Scientist: What surface of the target does the binder cover?

Colleague: A mostly helical face of LYR motif-containing protein 2 from Chlamydomonadales, where hydrophobic patches lie among charged and polar side chains. The structures here are computed, and every binding outcome is inferred from them without any measurement.

Scientist: The target sequence is: MPASPAQGLRHFIYRSQVLSVYRQFVRASRSLGNGPQRAELVREVRANFDAQKQVADLQAIKFHLSEARKRLEQLQNMLGLQR

The starting design, a 94-residue minibinder, is: NILEELKKEAEKLREKINILKEMIKAAKKELKALKKIVKILEKAAKESGDPKIKKALKEAKYRKQNAESNLRFLKTLKRILQHRLKEVEEKIAS

Backbone model:
């Protein structure tokens, strides 16, 4: 059980943001075309997302979200060669 | 000039690949350090029931898992750019 309603709301908000970052990864990866490299990238990102689903600790979820955002930025920077 | 544009693209890709090589080197070093920290904390946790040590071990394992994932991610990005560079180089040669 969450320690308070406010803490439960924070877990929900952070998990929603993690999912949003995952969706942004998949969307950005479409610019790679339909090939094995895109498939490998999406598989890797999904595996990391799935591994983090069982994490209940709020600080660990915040850490994961921060790291996921950094990786999305890295992907977007590398894809900037196309934009 | 199409050929000049292709050569500029290849050079940019080479620069990005070099950046990724350096990031991978740093990521490997970080992962190596985290593996050592986890081993030390695992030994300490076996010798002590101290909840502070168990909490530190749990946190170190999270960071190690992230470092492993980050290394795989960076290697994948490098492979993607290497593939694109090969394609551009083939166009230059043709």
């Amino acid at each position: 059980m969450p320690a308070s309603p406010a803490q439960g709301l924070r877990h929900f908000i952070y998990r929603s943001q993690v999912l949003s970052v995952y969706r942004q990864f998949v969307r950005a990866s479409r610019s790679l075309g339909n090939g094995p490299q895109r498939a490998e990238l999406v598989r890797e990102v999904r595996a990391n997302f799935d591994a983090q689903k069982q994490v209940a600790d709020l600080q660990a979820i915040k850490f994961h979200l921060s790291e996921a955002r950094k990786r999305l930025e890295q992907l977007q920077n590398m894809l900037g060669l196309q934009r | 000039n199409i050929l000049e544009e292709l050569k500029k693209e290849a050079e940019k890709l080479r620069e990005k690949i070099n950046i990724l090589k350096e990031m991978i080197k740093a990521a490997k070093k970080e992962l190596k350090a985290l593996k050592k920290i986890v081993k030390i904390l695992e030994k300490a946790a076996k010798e002590s029931g101290d909840p502070k040590i168990k909490k530190a071990l749990k946190e170190a394992k999270y960071r190690k898992q992230n470092a492993e994932s980050n290394l795989r991610f960076l290697k994948t990005l490098k492979r993607i750019l290497q593939h694109r560079l090969k394609e551009v180089e083939e166009k230059i040669a043709s």

How do they meet?

Colleague: The binder's second helix runs from target Ala60 and Phe63, past Arg71 and Glu44, to Leu32 and Gln37. Its first helix reaches target Met78. This design is the initial reference, against which a trial is compared.

Scientist: The first trial substitutes Asn66Tyr/Arg72Tyr in the binder's second helix. What happens?

Colleague: Predicted binding is weaker. Binder Asn66 hydrogen-bonds to target Glu67 and Arg71, whereas tyrosine bonds to His64. At binder position 72, tyrosine trades a salt bridge with target Glu44 for a hydrogen bond to Glu40. Either exchange could be costly.

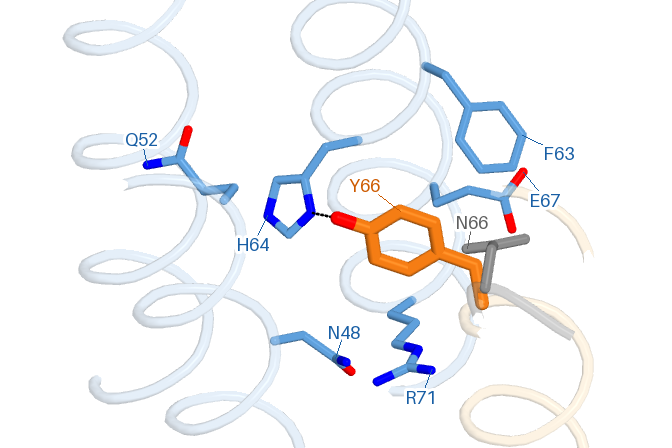
Asn66Tyr near target Phe63, His64, Glu67 and Arg71, with the old side chain gray, the new one orange and target residues blue. Dashes in these pictures mark polar contacts in a single prediction; the discussion ignores those that don't recur across predictions.

Scientist: What about Lys55Arg/Arg63Lys, on the same helix?

Colleague: This gives stronger predicted binding and becomes the reference. Binder Lys63 rests against target Phe63, which arginine only grazes, perhaps because lysine's flexible carbon chain fits the ring better. Neither residue at binder position 55 has a steady contact here, but the substitutions are not tested separately.

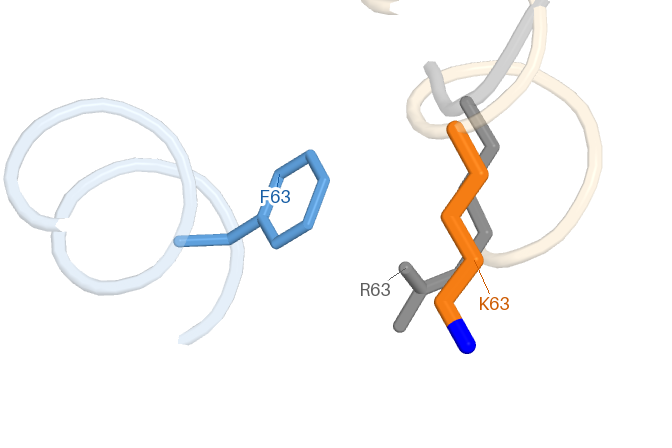
Arg63Lys beside target Phe63.

Scientist: And Glu42Arg/Asn70Asp, one in each helix?

Colleague: Predicted binding weakens. Binder position 42 stays clear of the target. Asn70 only brushes target Arg71 and Gln74; aspartate forms a salt bridge with Arg71 but sits near Glu67, where repulsion may offset the gain. Binder Ser69 also loses its hydrogen bond to target Arg71.

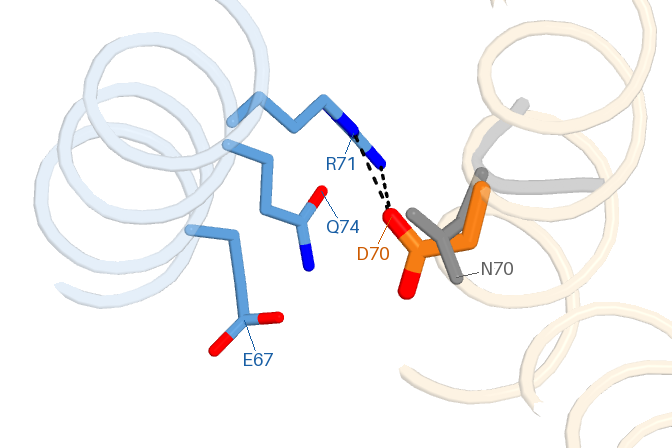
Asn70Asp with target Glu67, Arg71 and Gln74.

Scientist: How does Lys16Phe/Arg79His fare?

Colleague: It is predicted to bind more weakly. In the binder's first helix, Lys16 hydrogen-bonds to the backbone of target Met78. Phenylalanine touches target Met78 and Leu81 but cannot donate that bond. On the second helix, His79 reduces a salt bridge with target Glu40 to a hydrogen bond.

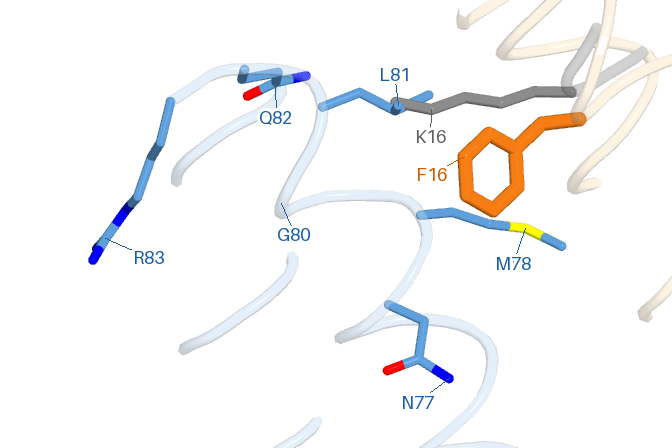
Lys16Phe near target Met78 and Leu81.

Scientist: What does Tyr62Val/Arg84Lys do?

Colleague: Predicted binding is about the same, so the reference stays. Binder Val62 touches target Ala60 and Phe63 just as tyrosine does, suggesting that the ring is dispensable. Either basic residue at binder position 84 only skims target Leu32.

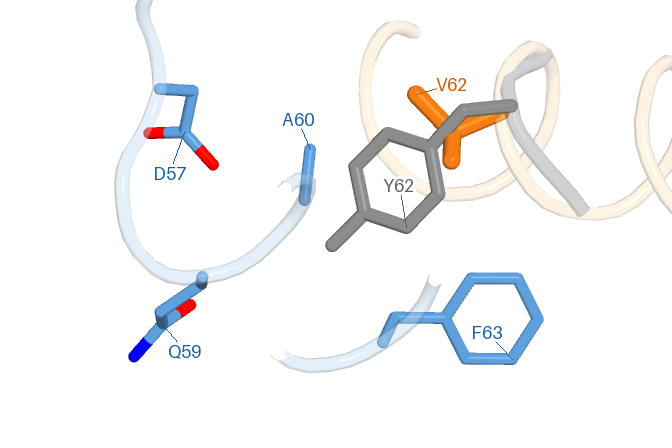
Tyr62Val beside target Ala60 and Phe63.

Scientist: And the neighboring pair Thr76Lys/Leu77Phe?

Colleague: Predicted binding is much weaker. Binder Lys76 gives up threonine's contact with target Leu41 and gains a salt bridge to Glu44, while Phe77 presses on target Leu75 and Met78 more than leucine does. Further along, however, binder Asn66 and Ser69 lose hydrogen bonds to target Arg71 and Asn48, respectively. The bulkier pair may unseat the helix.

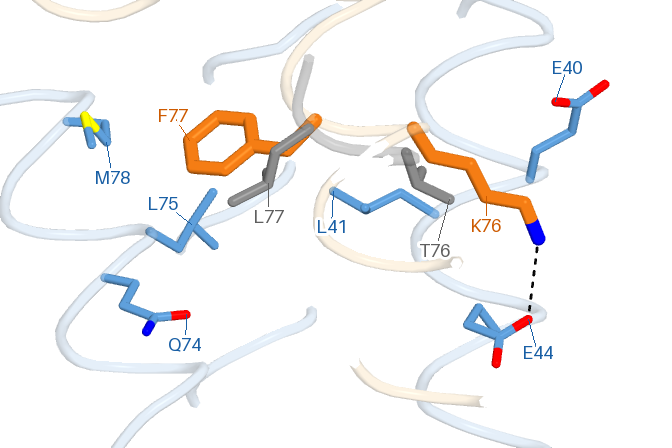
Thr76Lys/Leu77Phe with target Glu40, Leu41, Glu44, Leu75 and Met78.

Scientist: What comes of Lys16Phe/Leu20Ile in the first helix?

Colleague: Weaker predicted binding. Both original binder residues lie against target Met78, and neither replacement does. Phe16 touches target Leu81 and lacks the backbone hydrogen bond, while Ile20, branched closer to its backbone than leucine, has no steady partner.

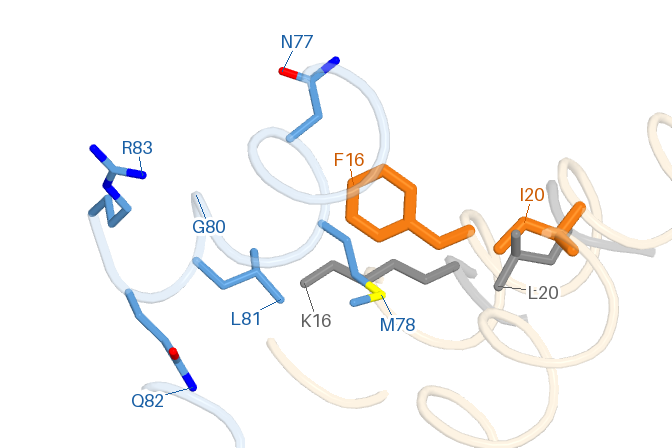
Lys16Phe/Leu20Ile near target Met78 and Leu81.

Scientist: And Lys16Phe/Leu77Met?

Colleague: Here too predicted binding is weaker. Binder Met77 makes fuller contact than leucine, reaching target Leu75 and Met78. Phe16 stays against target Met78 but again lacks lysine's hydrogen bond. That recurring loss is a plausible cause, though Lys16Phe never appears alone.

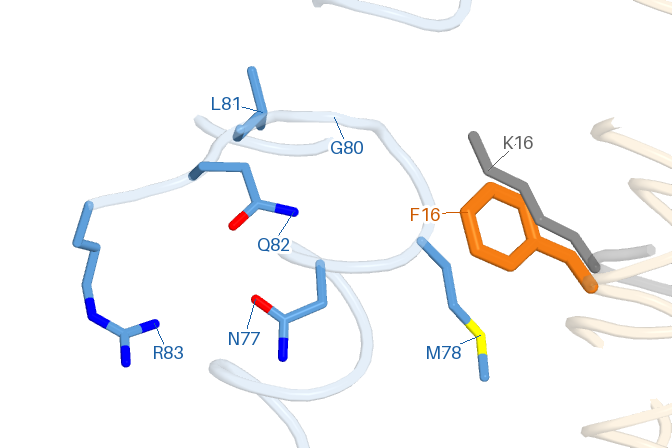
Lys16Phe near target Asn77, Met78 and Leu81.

Scientist: What is the result of Glu9Lys/Ser69Ile?

Colleague: Predicted binding is stronger, and this becomes the reference. Binder position 9, in the first helix, has no steady contact either way. In the second, Ile69 replaces serine's hydrogen bonds to target Asn48 and Arg71 with close packing against them. Binder Asn70 now hydrogen-bonds to target Glu67 and Arg71, although binder Arg72 loses its salt bridge to target Glu44. Isoleucine may seat the helix better, but the added lysine could also contribute.

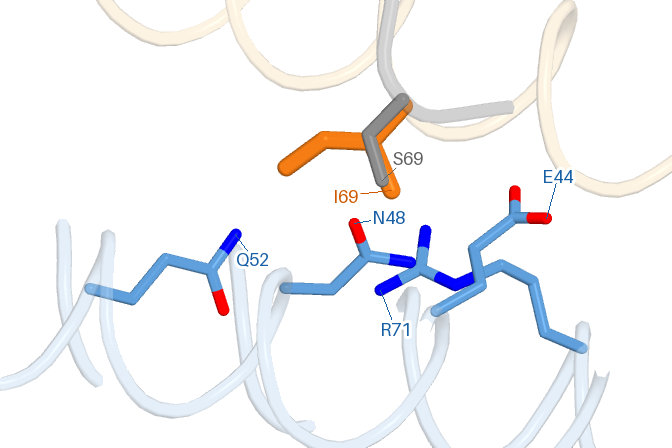
Ser69Ile among target Glu44, Asn48, Gln52 and Arg71.

Scientist: How about Leu20Phe/Phe73Asp?

Colleague: Predicted binding becomes far weaker, and the binder adopts a different pose. Binder Phe73 normally nestles against target Phe25 and Arg71; aspartate has no steady contact. Binder position 20 moves from target Met78 to target Lys62. Replacing a central hydrophobic ring with a small charged group probably removes an anchor, although the bulkier Phe20 may share the blame.

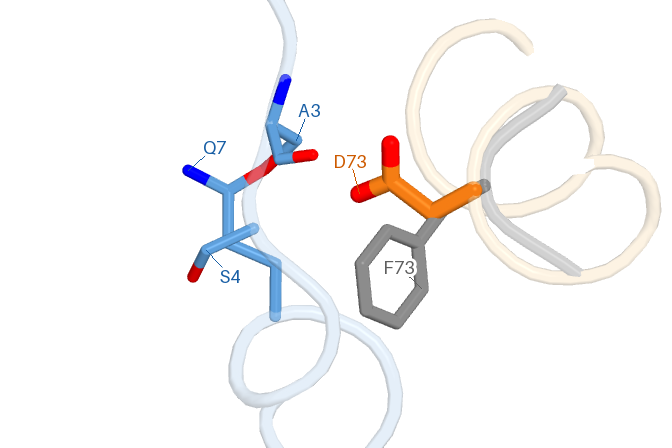
Phe73Asp with target Ala3, Ser4 and Gln7, the old binder laid onto the new pose.

Scientist: And Asn66His/Ile69Leu?

Colleague: That pair makes predicted binding much weaker. Binder His66 hydrogen-bonds to target Gln52 in place of Glu67 and Arg71. Leu69 keeps target Asn48 but loses Arg71, and binder Asn70 loses its hydrogen bonds too. This cluster seems sensitive to side-chain shape.

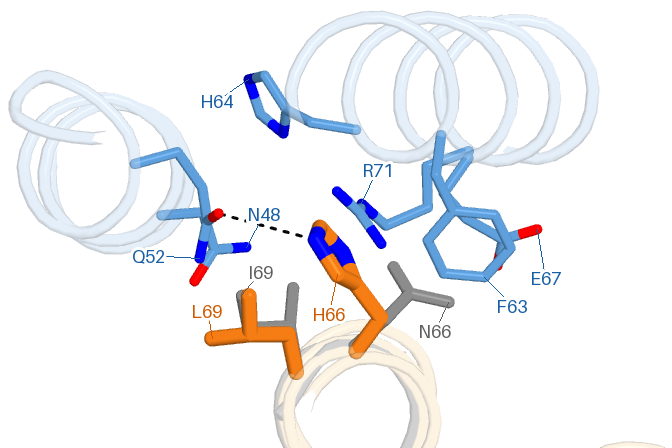
Asn66His/Ile69Leu with target Asn48, Gln52, Glu67 and Arg71.

Scientist: What happens with Lys16Thr/Arg72Ile?

Colleague: Binding is predicted to be weaker. Binder Thr16 touches target Met78 and Leu81 without the backbone hydrogen bond, presumably being too short. Ile72 leans on target Glu44, which arginine now scarcely meets, but binder Asn70 lets go of target Glu67 and Arg71.

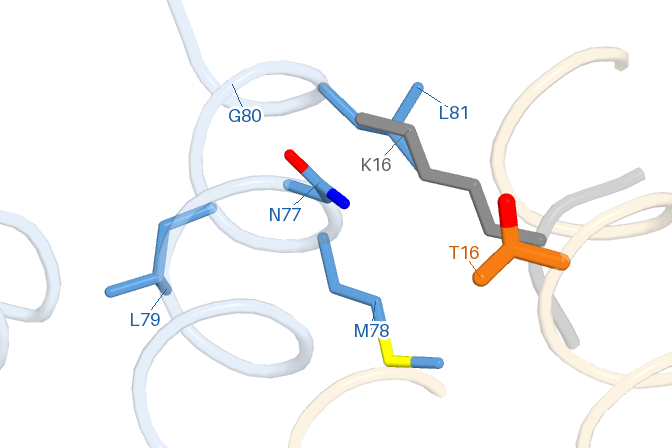
Lys16Thr near target Met78 and Leu81.

Scientist: What about Gln65Thr/Arg84Glu?

Colleague: Predicted binding is essentially unchanged, and neither is carried forward. Binder position 65 only grazes target Gln52 with either residue. Glu84 drops the hydrogen bond that Arg84 makes in this reference to the backbone of target Ser31, so that peripheral bond seems to matter little. Binder Asn70's bond to target Glu67 also goes without evident cost.

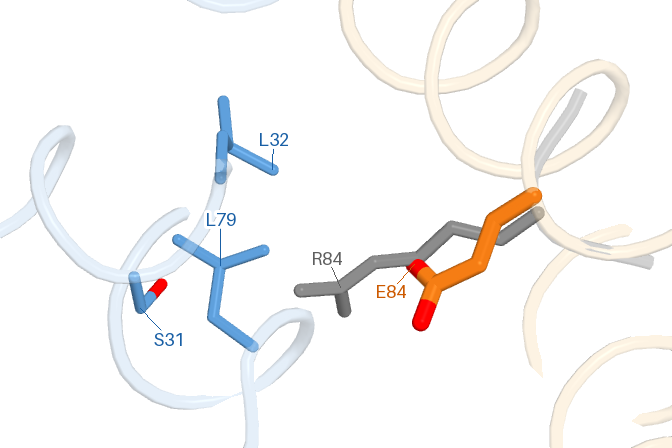
Arg84Glu near target Ser31 and Leu32.

Scientist: And Lys63Leu/Asn66Pro?

Colleague: Predicted binding is far weaker. Binder Leu63 preserves the contact with target Phe63. Pro66 still touches target Phe63 and Glu67 but loses the hydrogen bonds to Glu67 and Arg71, as tyrosine and histidine do. Proline also lacks a backbone NH and may distort the helix.

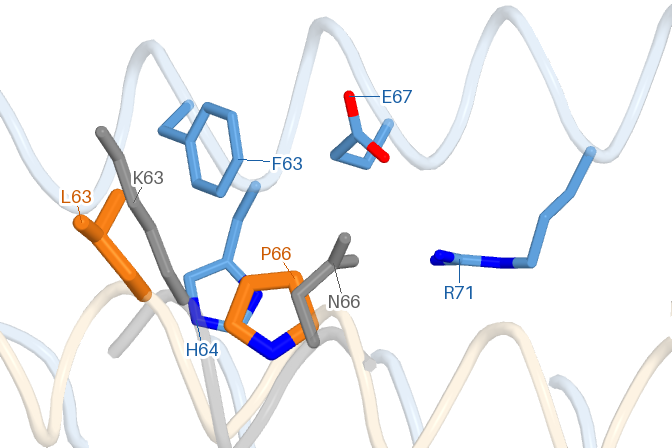
Lys63Leu/Asn66Pro with target Phe63, His64, Glu67 and Arg71.

Scientist: How does Met23Phe/Gln65Glu compare?

Colleague: Predicted binding holds about level, leaving the reference in place. In the binder's first helix, Met23 rests on target Gln74, while phenylalanine only brushes Gln74 and Met78. Binder Glu65 loses glutamine's faint contacts. Both positions appear to be tolerant edges of the interface.

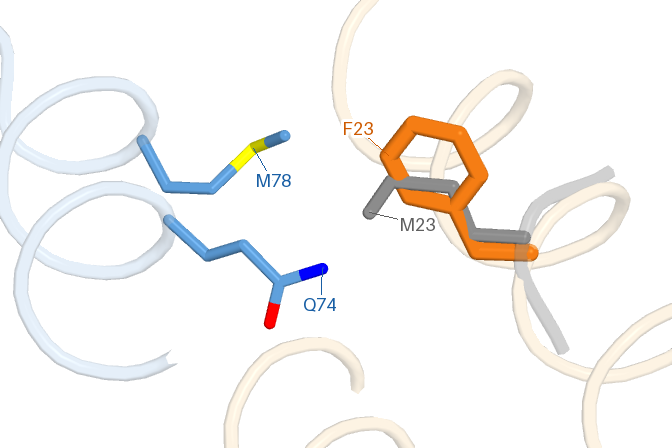
Met23Phe beside target Gln74 and Met78.

Scientist: And Arg55Tyr/Leu81Met?

Colleague: There is little change in predicted binding, so the reference stands. Binder Tyr55 loses the hydrogen bond Arg55 now makes to target Gln59, and binder Met81 covers target Met78 as leucine does. Methionine offers a similar hydrophobic surface, and the lost bond may be minor or compensated, since binder Arg72 regains its salt bridge to target Glu44.

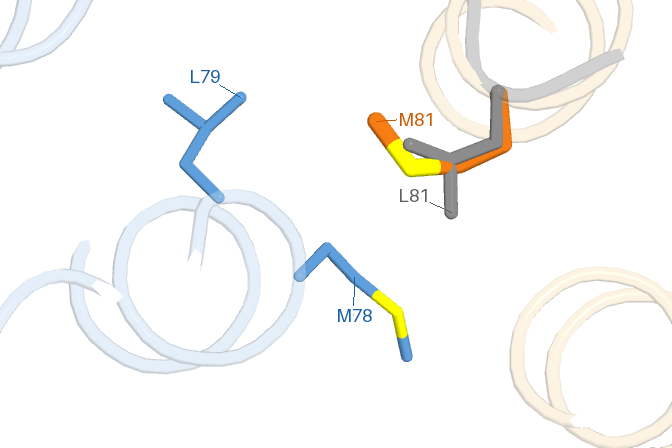
Leu81Met near target Met78 and Leu79.

Scientist: What does Asn70Ser/Arg72Phe give?

Colleague: Much weaker predicted binding. Binder Ser70 keeps the hydrogen bond to target Arg71 but not to Glu67. Phe72 spreads over target Glu40, Leu41 and Glu44, where arginine makes little contact, and binder Ile69 comes away from target Arg71. A ring may suit this acidic patch poorly and shift the helix, though serine's share is unknown.

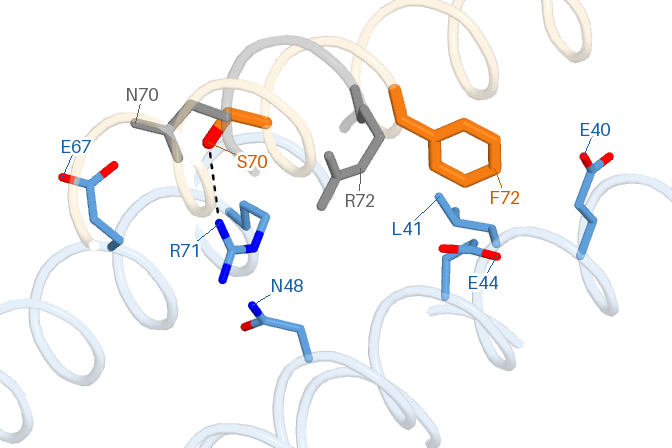
Asn70Ser/Arg72Phe with target Glu40, Leu41, Glu44, Glu67 and Arg71.

Scientist: And Tyr62Lys/Ile69Lys?

Colleague: Predicted binding turns out far weaker. Binder Lys62 keeps tyrosine's contacts with target Ala60 and Phe63, although binder Lys63 leaves that ring. Lys69, like leucine, retains target Asn48 but loses Arg71. Isoleucine's shape probably fits better, and a positive charge beside arginine may add a penalty.

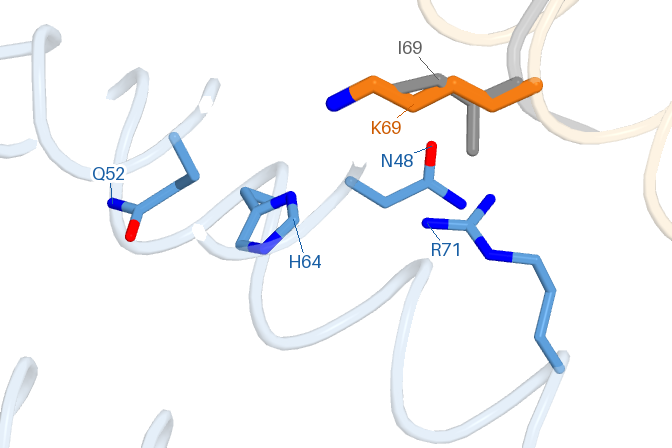
Ile69Lys among target Asn48, Gln52, His64 and Arg71.

Scientist: What about Leu77Lys/Ile80Val?

Colleague: The pair is predicted to bind much more weakly, in a different pose. Binder Leu77 normally meets target Leu75, and Ile80 meets target Leu32 and Gln37. Lys77 ends up near the like charge of target Lys62, while Val80 has no steady contact. Adding charge and trimming bulk probably undermines this hydrophobic stretch.

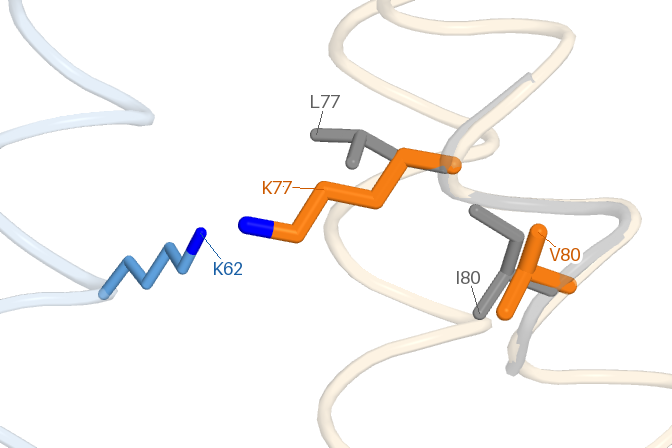
Leu77Lys/Ile80Val with target Lys62, the old binder laid onto the new pose.

Scientist: Which design is best overall?

Colleague: The one carrying Glu9Lys/Lys55Arg/Arg63Lys/Ser69Ile. Its predicted binding is far stronger than the starting design's, and its interface is modelled with confidence. Its sequence is: NILEELKKKAEKLREKINILKEMIKAAKKELKALKKIVKILEKAAKESGDPKIKRALKEAKYKKQNAEINLRFLKTLKRILQHRLKEVEEKIAS

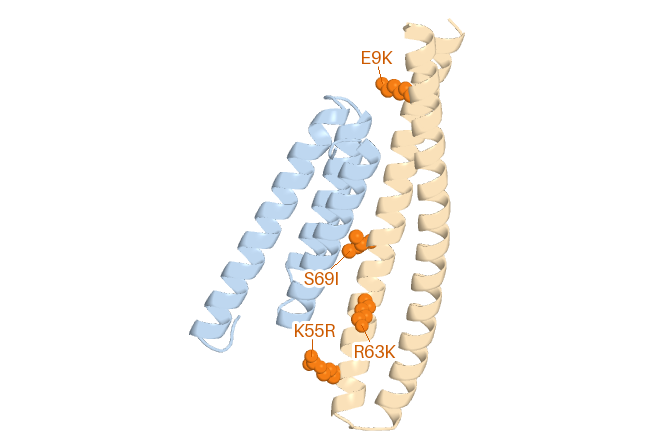
The whole final complex, with the target pale blue, the binder pale orange and side chains that differ from the start as orange spheres.

Scientist: So what does this target want from a binder?

Colleague: Since the substitutions come in pairs, individual roles are inferences. At the center, the predictions favor binder Asn66 and Asn70, neutral side chains that hydrogen-bond to both the acidic Glu67 and the basic Arg71 of the target. Beside them, binder Ile69 fits against target Asn48 and Arg71, and binder Phe73 against target Phe25 and Arg71.

They also favor hydrophobic side chains at binder positions 20, 77, 80 and 81, covering target Met78, Leu75 and Leu32. Binder Lys16 suits the backbone of target Met78, binder Lys63 the ring of target Phe63, and binder Thr76 and Arg79 the acidic patch at target Glu40 and Glu44. Binder positions 23, 55, 65 and 84 tolerate some change, and 62 accepts valine.

The predictions argue against replacing binder Asn66 or Lys16, putting charge at binder positions 69, 70, 73 or 77, exchanging Arg72 for a hydrophobic residue, or enlarging positions 76 and 77 together. Above all, they disfavor new contacts that come at the expense of the arrangement around target Arg71.